# Editing a minibinder against an Hpt domain-containing protein

The target was an Hpt domain-containing protein from a Xanthomonadales bacterium.

Target sequence: MTRLSSEAQAQQARLQQKYFDSLPAKRASLAGDWERVQSSDWSDAALAALKAGVHRLAGSAGSYGFDQLGEAAAQLESSLRSGSGAAGFRELIGRQVRELQQALDDGESMACLPRTSKHR

Starting binder sequence: SKLERKLDYFYYLPDALTNGEGDDEDVALFAEEEEEEGESEKEKKVKILTAIFEFFINNVLMLAPENDEDDVKKVISMMKEQYFKSLKILQQ

Modelled complex:
């Protein structure tokens, strides 16, 4: 048995496209979580919500073909998990949120462009 | 690891589906665009669960050459276990 049948490949592509179509909503959710961290003066509850959303991105994006997005989310997740007491924690998180936001923007512009046309 | 991240995300999706939160945006990715007439909410959720399971099994199989065979088998076994657990919940 080969790795994937034609039907499974079509399913993968369809789900990749649907995940692509969901990226604007994921960007909005991240922005909302980040806003709540800042407006709550970095409350534990807001940090937990941000961490949960970032964890889902880190776990999901690679499954749909968005490896760079997944890596950016994993990096931010790692920082959120390990660094709350470190000097420069808030600056690091802010920078990595911006990097994750850029990865979302990049994913929305690139990952699902049609590439099936060989001629005309 | 990539396998561990996929397994964690896989566990999230069936749990969201079975807790009656079928409007989860990631769960919604697996819903069919064309619903059958007379299809119950239970039947719709079983189809979604099956689509989730098939997608993730295929994802894990795509990673198999890069991973230890026993680790791949363990992850597939754990996904199967969760699939049948969630299926039981949906069919209650």
């Amino acid at each position: 048995m080969t790795r994937l049948s034609s039907e499974a490949q079509a399913q993968q592509a369809r789900l990749q496209q649907k995940y692509f179509d969901s990226l604007p909503a994921k960007r909005a959710s991240l922005a909302g979580d980040w806003e709540r961290v800042q407006s709550s003066d970095w409350s534990d509850a807001a940090l937990a919500a941000l961490k949960a959303g970032v964890h889902r991105l880190a776990g999901s994006a690679g499954s749909y073909g968005f490896d760079q997005l997944g890596e950016a989310a994993a990096q931010l997740e790692s920082s959120l998990r390990s660094g709350s007491g470190a000097a420069g924690f808030r600056e690091l998180i802010g920078r990595q949120v911006r990097e994750l936001q850029q990865a979302l923007d990049d994913g929305e512009s690139m990952a699902c462009l049609p590439r099936t046309s060989k001629h005309r | 690891s990539k396998l561990e991240r996929k397994l964690d995300y896989f566990y999230y999706l069936p749990d969201a589906l079975t807790n009656g939160e079928g409007d989860d945006e990631d769960v919604a990715l697996f819903a069919e665009e064309e619903e059958e007439e007379g299809e119950s909410e239970k039947e719709k959720k079983v189809k979604i669960l099956t689509a989730i399971f098939e997608f993730f099994i295929n994802n894990v199989l795509m990673l198999a050459p890069e991973n230890d065979e026993d680790d791949v088998k363990k992850v597939i076994s754990m996904m199967k276990e969760q699939y049948f657990k969630s299926l039981k919940i949906l069919q209650q």

All structures and outcomes here were computed, and none has been tested experimentally.

## 1. R5->A + K6->E + F55->L

With R5->A + K6->E + F55->L, computed binding went down against the baseline, the best binder so far and here the starting sequence. In helix 1, alanine gave up R5's salt bridge to target E77 and its contact with A74, while E6 still hydrogen-bonded to target S63. In helix 3, F55 had lain against target Q12, L15, S63 and Y64, and the smaller leucine no longer reached S63. No single edit could be blamed, and all were dropped.

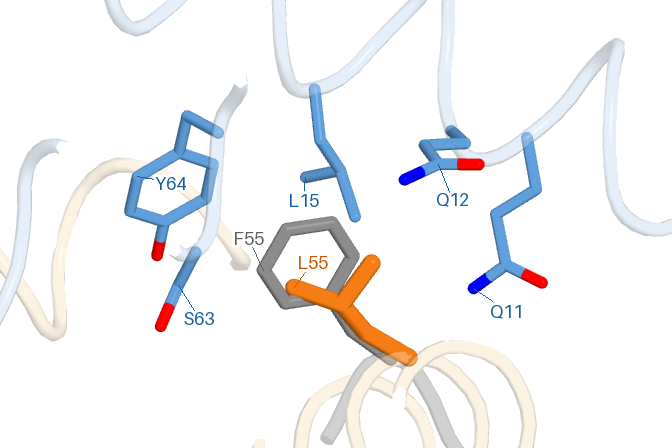
F55->L near target Q12, L15, S63 and Y64, with the old side chain gray, the new one orange and target residues blue. The close-ups each come from a single predicted structure, whose polar contacts are dashed; the text goes by what most predictions agree on, which may be fewer bonds.

## 2. Y9->F

Y9->F left predicted binding about the same. In helix 1, the tyrosine had rested on target G59, S60 and Y64 and hydrogen-bonded to Y64. Phenylalanine lost Y64 but still covered G59 and S60, and binder F56 picked up a contact with target S63. The hydroxyl seemed dispensable here, though the baseline kept it.

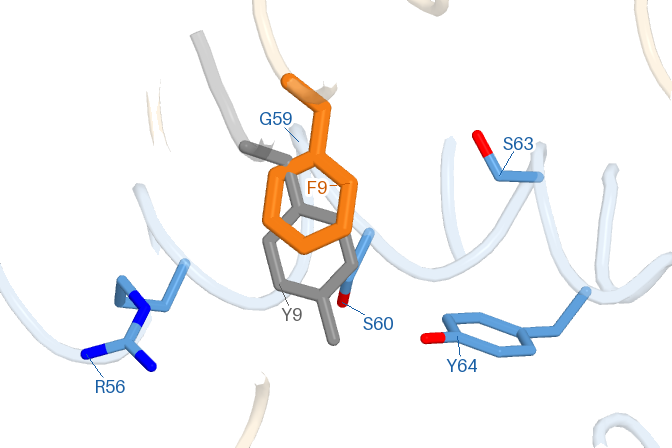
Y9->F beside target G59, S60, S63 and Y64.

## 3. A31->W

Computed binding hardly moved with A31->W. This loop residue hydrogen-bonded to target K18 through its backbone, which tryptophan did equally well. The large ring found no partner on the target, probably explaining the lack of gain, and A31 stayed.

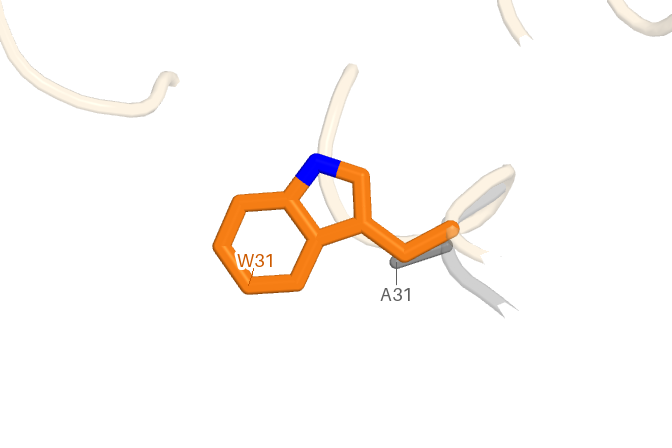
A31->W, with no target residue near enough to be drawn.

## 4. M62->Y

M62->Y made no real difference to predicted binding. The methionine in helix 3 had touched target L4, whereas tyrosine made no lasting contact. Binder R5 also lost target A74 and E77, while binder F56 gained S63. The lost contacts appeared to be minor or replaceable, and the baseline was unchanged.

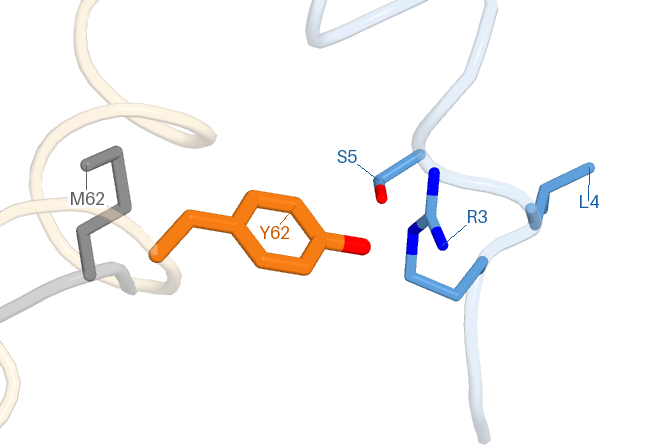
M62->Y near target R3, L4 and S5.

## 5. Y9->Q

The binder carrying Y9->Q was predicted to bind more weakly. Glutamine still touched target G59 and S60 but lost Y64, and binder R5 slipped off target A74. Phenylalanine had also lost Y64 at no cost, so the missing ring was the likelier cause. Glycine and serine leave a shallow surface that a flat aromatic group can cover better than a flexible amide. Y9 was retained.

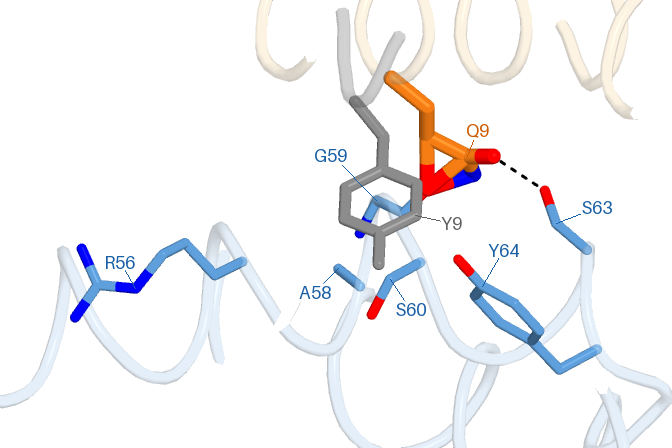
Y9->Q beside target G59, S60, S63 and Y64.

## 6. D26->Q

D26->Q lowered computed binding. The aspartate in helix 2 had formed salt bridges with target K26 and R56, while neutral glutamine lay against target Y19 and S60 instead. Binder Y12 lost its hydrogen bond to R56, and binder R5 lost A74 and E77. New contacts from binder Y12 to target H55 and binder D23 to R56 did not compensate. This basic patch seemed to favor a negative charge, and D26 stayed.

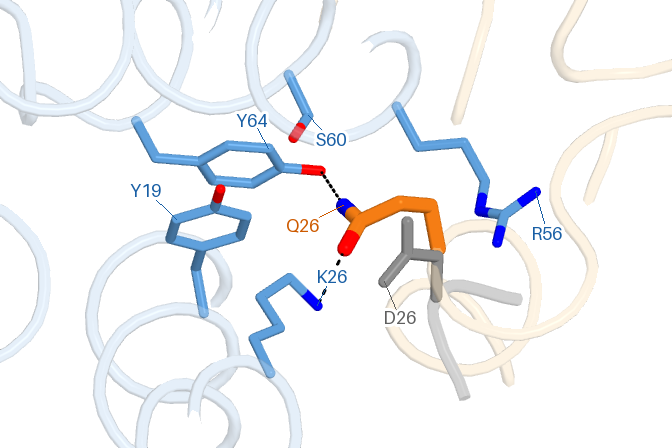
D26->Q among target Y19, K26, R56 and S60.

## 7. L61->Q

Predicted binding was essentially unchanged by L61->Q, which was not kept. Neither side chain at this helix 3 position held a lasting contact with the target. The salt bridge from binder R5 to target E77 again vanished without a penalty, suggesting that it contributed little.

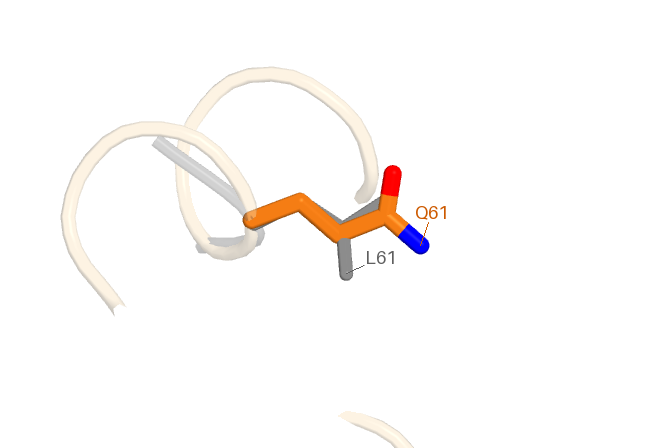
L61->Q, with no target residue within drawing range.

## 8. L29->D

After L29->D, computed binding fell sharply. The leucine in helix 2 had nestled against target K18, Y19 and Y64, with a backbone hydrogen bond to K18. Aspartate lost that bond and only grazed target L15, K18, Y19 and S22. Tyrosine rings and the hydrocarbon stem of lysine suit a nonpolar partner, and a short, charged side chain was probably costly to bury among them. The baseline kept L29.

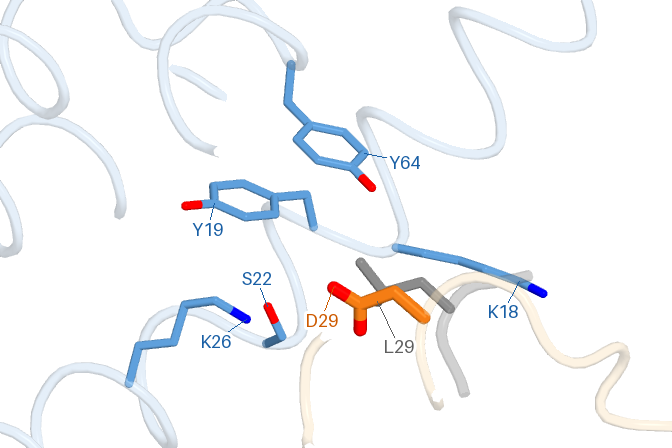
L29->D near target K18, Y19, S22 and Y64.

## 9. K6->R + F56->M + I57->V

K6->R + F56->M + I57->V was predicted to bind more tightly and became the baseline. In helix 1, K6 had hydrogen-bonded to target S63, whereas arginine bonded to the backbone of G62 and lay across G62 and S63. Its broad guanidinium group suits exposed backbone carbonyls. In helix 3, M56 settled against S63, which F56 had only brushed, and position 57 stayed out of contact. Binder Y9 also gained S63, while R5 lost target A74. Fuller coverage around G62 and S63 plausibly helped, but no edit was tested alone.

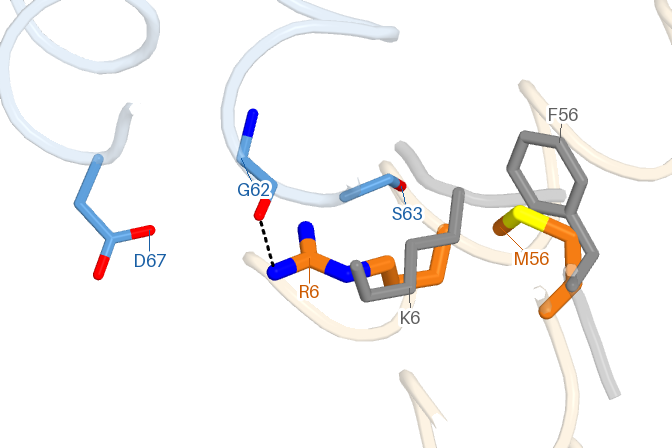
K6->R and F56->M near target G62, S63 and D67.

## 10. M62->P

Computed binding went down with M62->P, and the edit was discarded. Methionine had only skimmed target Q12 in this baseline, and proline made no lasting contact. Elsewhere, binder R6 no longer lay against target G62, and M56 left S63. Since tyrosine had been tolerated here without touching the target, proline probably acted by distorting helix 3, as it lacks the backbone NH that helices use for hydrogen bonding.

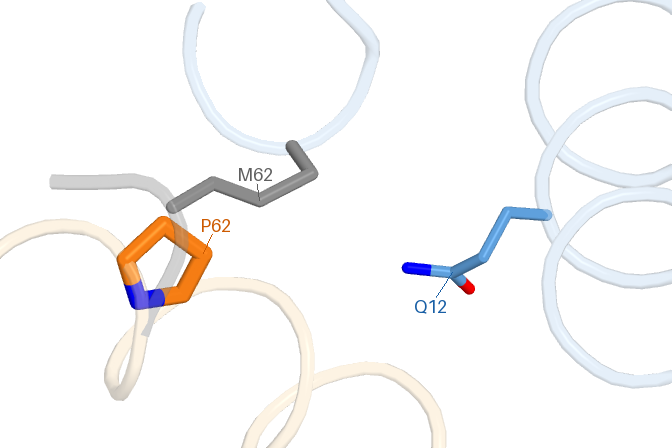
M62->P near target Q12.

## 11. R6->Y + F55->Q + N58->S

The combination R6->Y + F55->Q + N58->S was predicted to bind far more weakly. Y6 still covered target G62 and S63 and hydrogen-bonded to their backbone. In helix 3, however, Q55 kept only target L15, losing Q12, S63 and Y64, and the shorter S58 no longer reached target L4. Removing the ring at 55 was a plausible cause, though it was not isolated. None of these edits was carried forward.

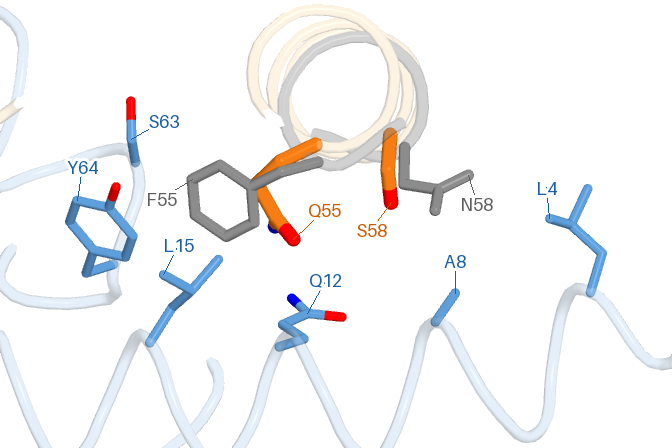
F55->Q and N58->S near target L4, Q12, L15, S63 and Y64.

## 12. F55->Y

F55->Y raised computed binding, giving a new baseline. Tyrosine preserved the ring's contacts with target Q12, L15 and Y64 and added hydrogen bonds, including a backbone-mediated one with Q12 and one to the backbone of S63. Binder N59 also regained its hydrogen bond to Q12, although binder Y12 lost hold of target R56. The site offered nonpolar surface edged by polar groups, and an aromatic ring bearing a hydroxyl apparently satisfied both.

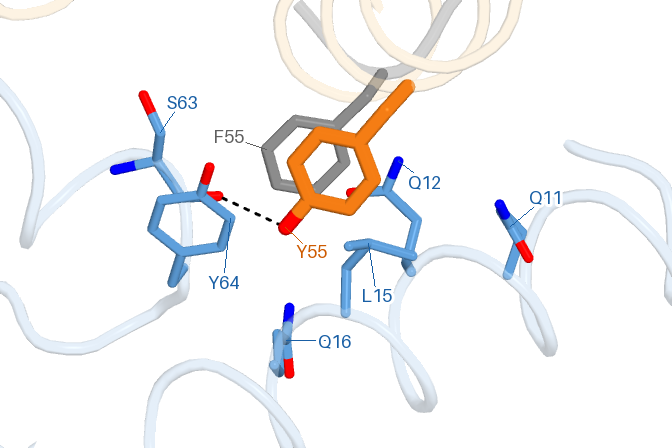
F55->Y among target Q12, L15, S63 and Y64.

## 13. D26->E + Y55->F + N59->A

Predicted binding weakened with D26->E + Y55->F + N59->A. E26 preserved the salt bridge to target K26. F55 kept the ring contacts but lost tyrosine's hydrogen bonds, and in the same helix A59 touched target S63 without asparagine's bonds to Q12 and the S63 backbone. Binder K2 also lost target D67, and M62 lost L4 and Q12. Undoing the previous edit likely explained at least part of the decline, and the baseline stood.

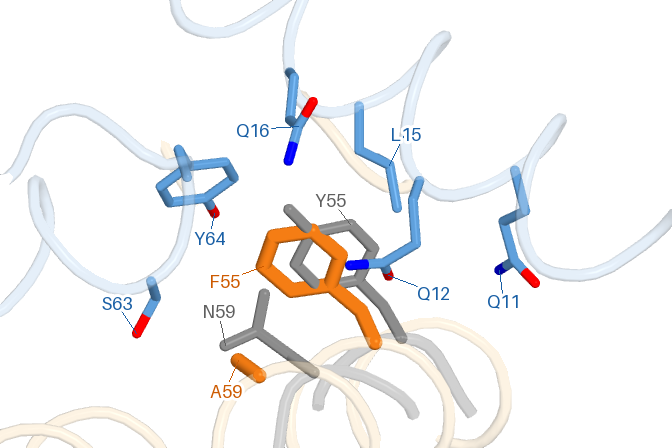
Y55->F and N59->A near target Q12, L15, S63 and Y64.

## 14. L29->I

Under L29->I, computed binding declined. Isoleucine kept the backbone hydrogen bond to target K18 and the contacts with Y19 and Y64, but leaned on L15 instead of K18. A salt bridge from binder D24 to target R56 did not make up the difference. Shape evidently mattered as well as nonpolar character: isoleucine branches closer to the backbone, which may have suited this pocket or helix 2 less well. L29 remained.

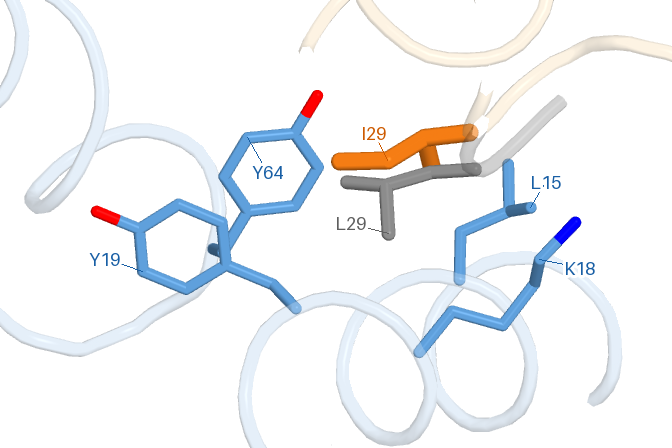
L29->I among target L15, K18, Y19 and Y64.

## 15. Y9->F + A31->V + N59->A

A large drop in computed binding followed Y9->F + A31->V + N59->A, and the set was dropped. F9 kept the ring contacts but not the hydrogen bond to target Y64. V31 lost the backbone bond to target K18, and A59 lost its bonds to Q12 and S63, scarcely reaching either. Binder Y55 lost its backbone bond with Q12 too, and M62 left that residue. Salt bridges from binder D24 and D26 to target R56 did not offset this. Losing hydrogen bonds across several sites may have been cumulatively damaging.

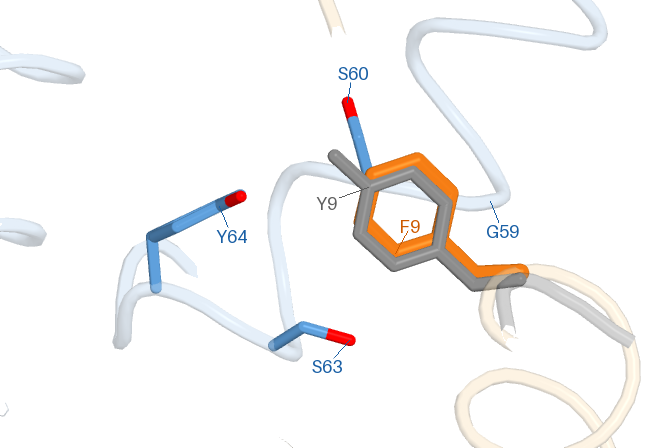
Y9->F beside target G59, S60, S63 and Y64.

## 16. Y9->F + D26->E + L29->I

With Y9->F + D26->E + L29->I, the binder was predicted to bind much more weakly, so the baseline held. F9 lost the hydrogen bond to target Y64, and E26 kept the salt bridge to target K26. I29 retained Y19, Y64 and the backbone bond to K18, but no longer rested against K18. L29->I had already been unfavorable alone, yet these modest contact changes did not explain the size of the fall.

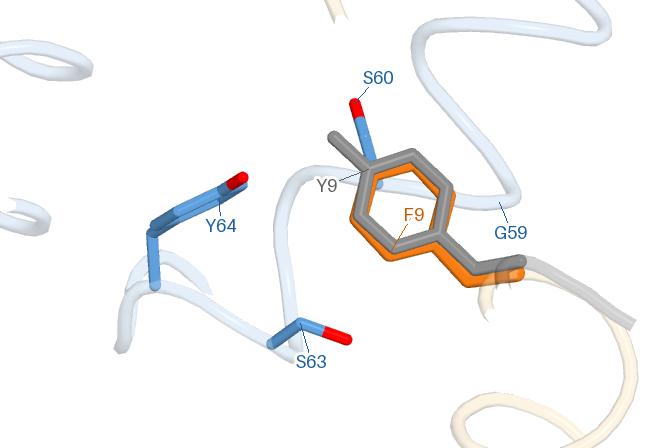
Y9->F with target G59, S60, S63 and Y64.

## 17. Y9->F + D23->E + Y55->F

Y9->F + D23->E + Y55->F reduced computed binding and was not adopted. Loop position 23 had no lasting target contact either way. Both phenylalanines stayed against the target but lacked the tyrosines' hydrogen bonds, to target Y64 from position 9 and to Q12 and S63 from 55. Binder F30 lost target Y64, N59 lost its bond to Q12 and M62 left Q12, while Y12 regained R56. Of these edits, the earlier single changes pointed most toward Y55->F.

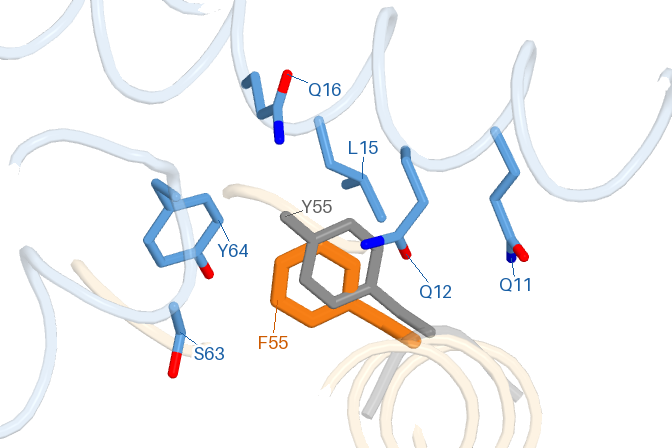
Y55->F among target Q12, L15, S63 and Y64.

## The final binder

Design 12 was the best overall, carrying K6->R + F55->Y + F56->M + I57->V. It was predicted to bind far more tightly than the starting binder, with a confidently modelled interface.

Final binder sequence: SKLERRLDYFYYLPDALTNGEGDDEDVALFAEEEEEEGESEKEKKVKILTAIFEYMVNNVLMLAPENDEDDVKKVISMMKEQYFKSLKILQQ

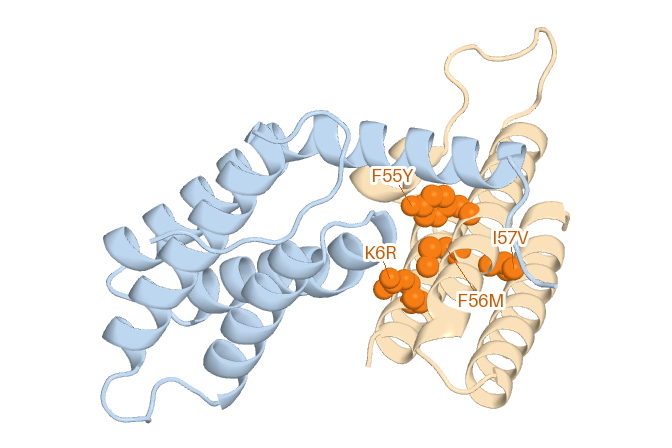
The final complex, with the target pale blue, the binder pale orange and the side chains that differ from the start shown as orange spheres.

## What this target wants from a binder

The predictions favored close coverage of target S63 and Y64 and the neighboring surface formed by Q12, L15, K18 and Y19. Binder positions 9, 29 and 55 had the clearest support. Position 9 needed an aromatic ring over target G59 and S60. Position 29 preferred leucine against target K18, Y19 and Y64. Position 55 did best as tyrosine, combining ring contacts with hydrogen bonds to target Q12 and S63.

Around this core, the predictions favored an acidic residue at binder position 26, facing target K26 and R56, with aspartate the best supported. Binder R6 and M56 near target G62 and S63, and N59 bonding to Q12 and S63, belonged to the best design, but their separate contributions were not established. Binder F30 lay against target L15 and Y64 and was never varied.

The changes to avoid, according to the predictions, were aspartate or isoleucine at binder position 29, glutamine at 9 or 26, proline at 62, and combinations that removed the ring at 55 or several hydrogen bonds at once. Larger side chains at 31 and 62 brought no predicted gain, as neither found new target surface to cover.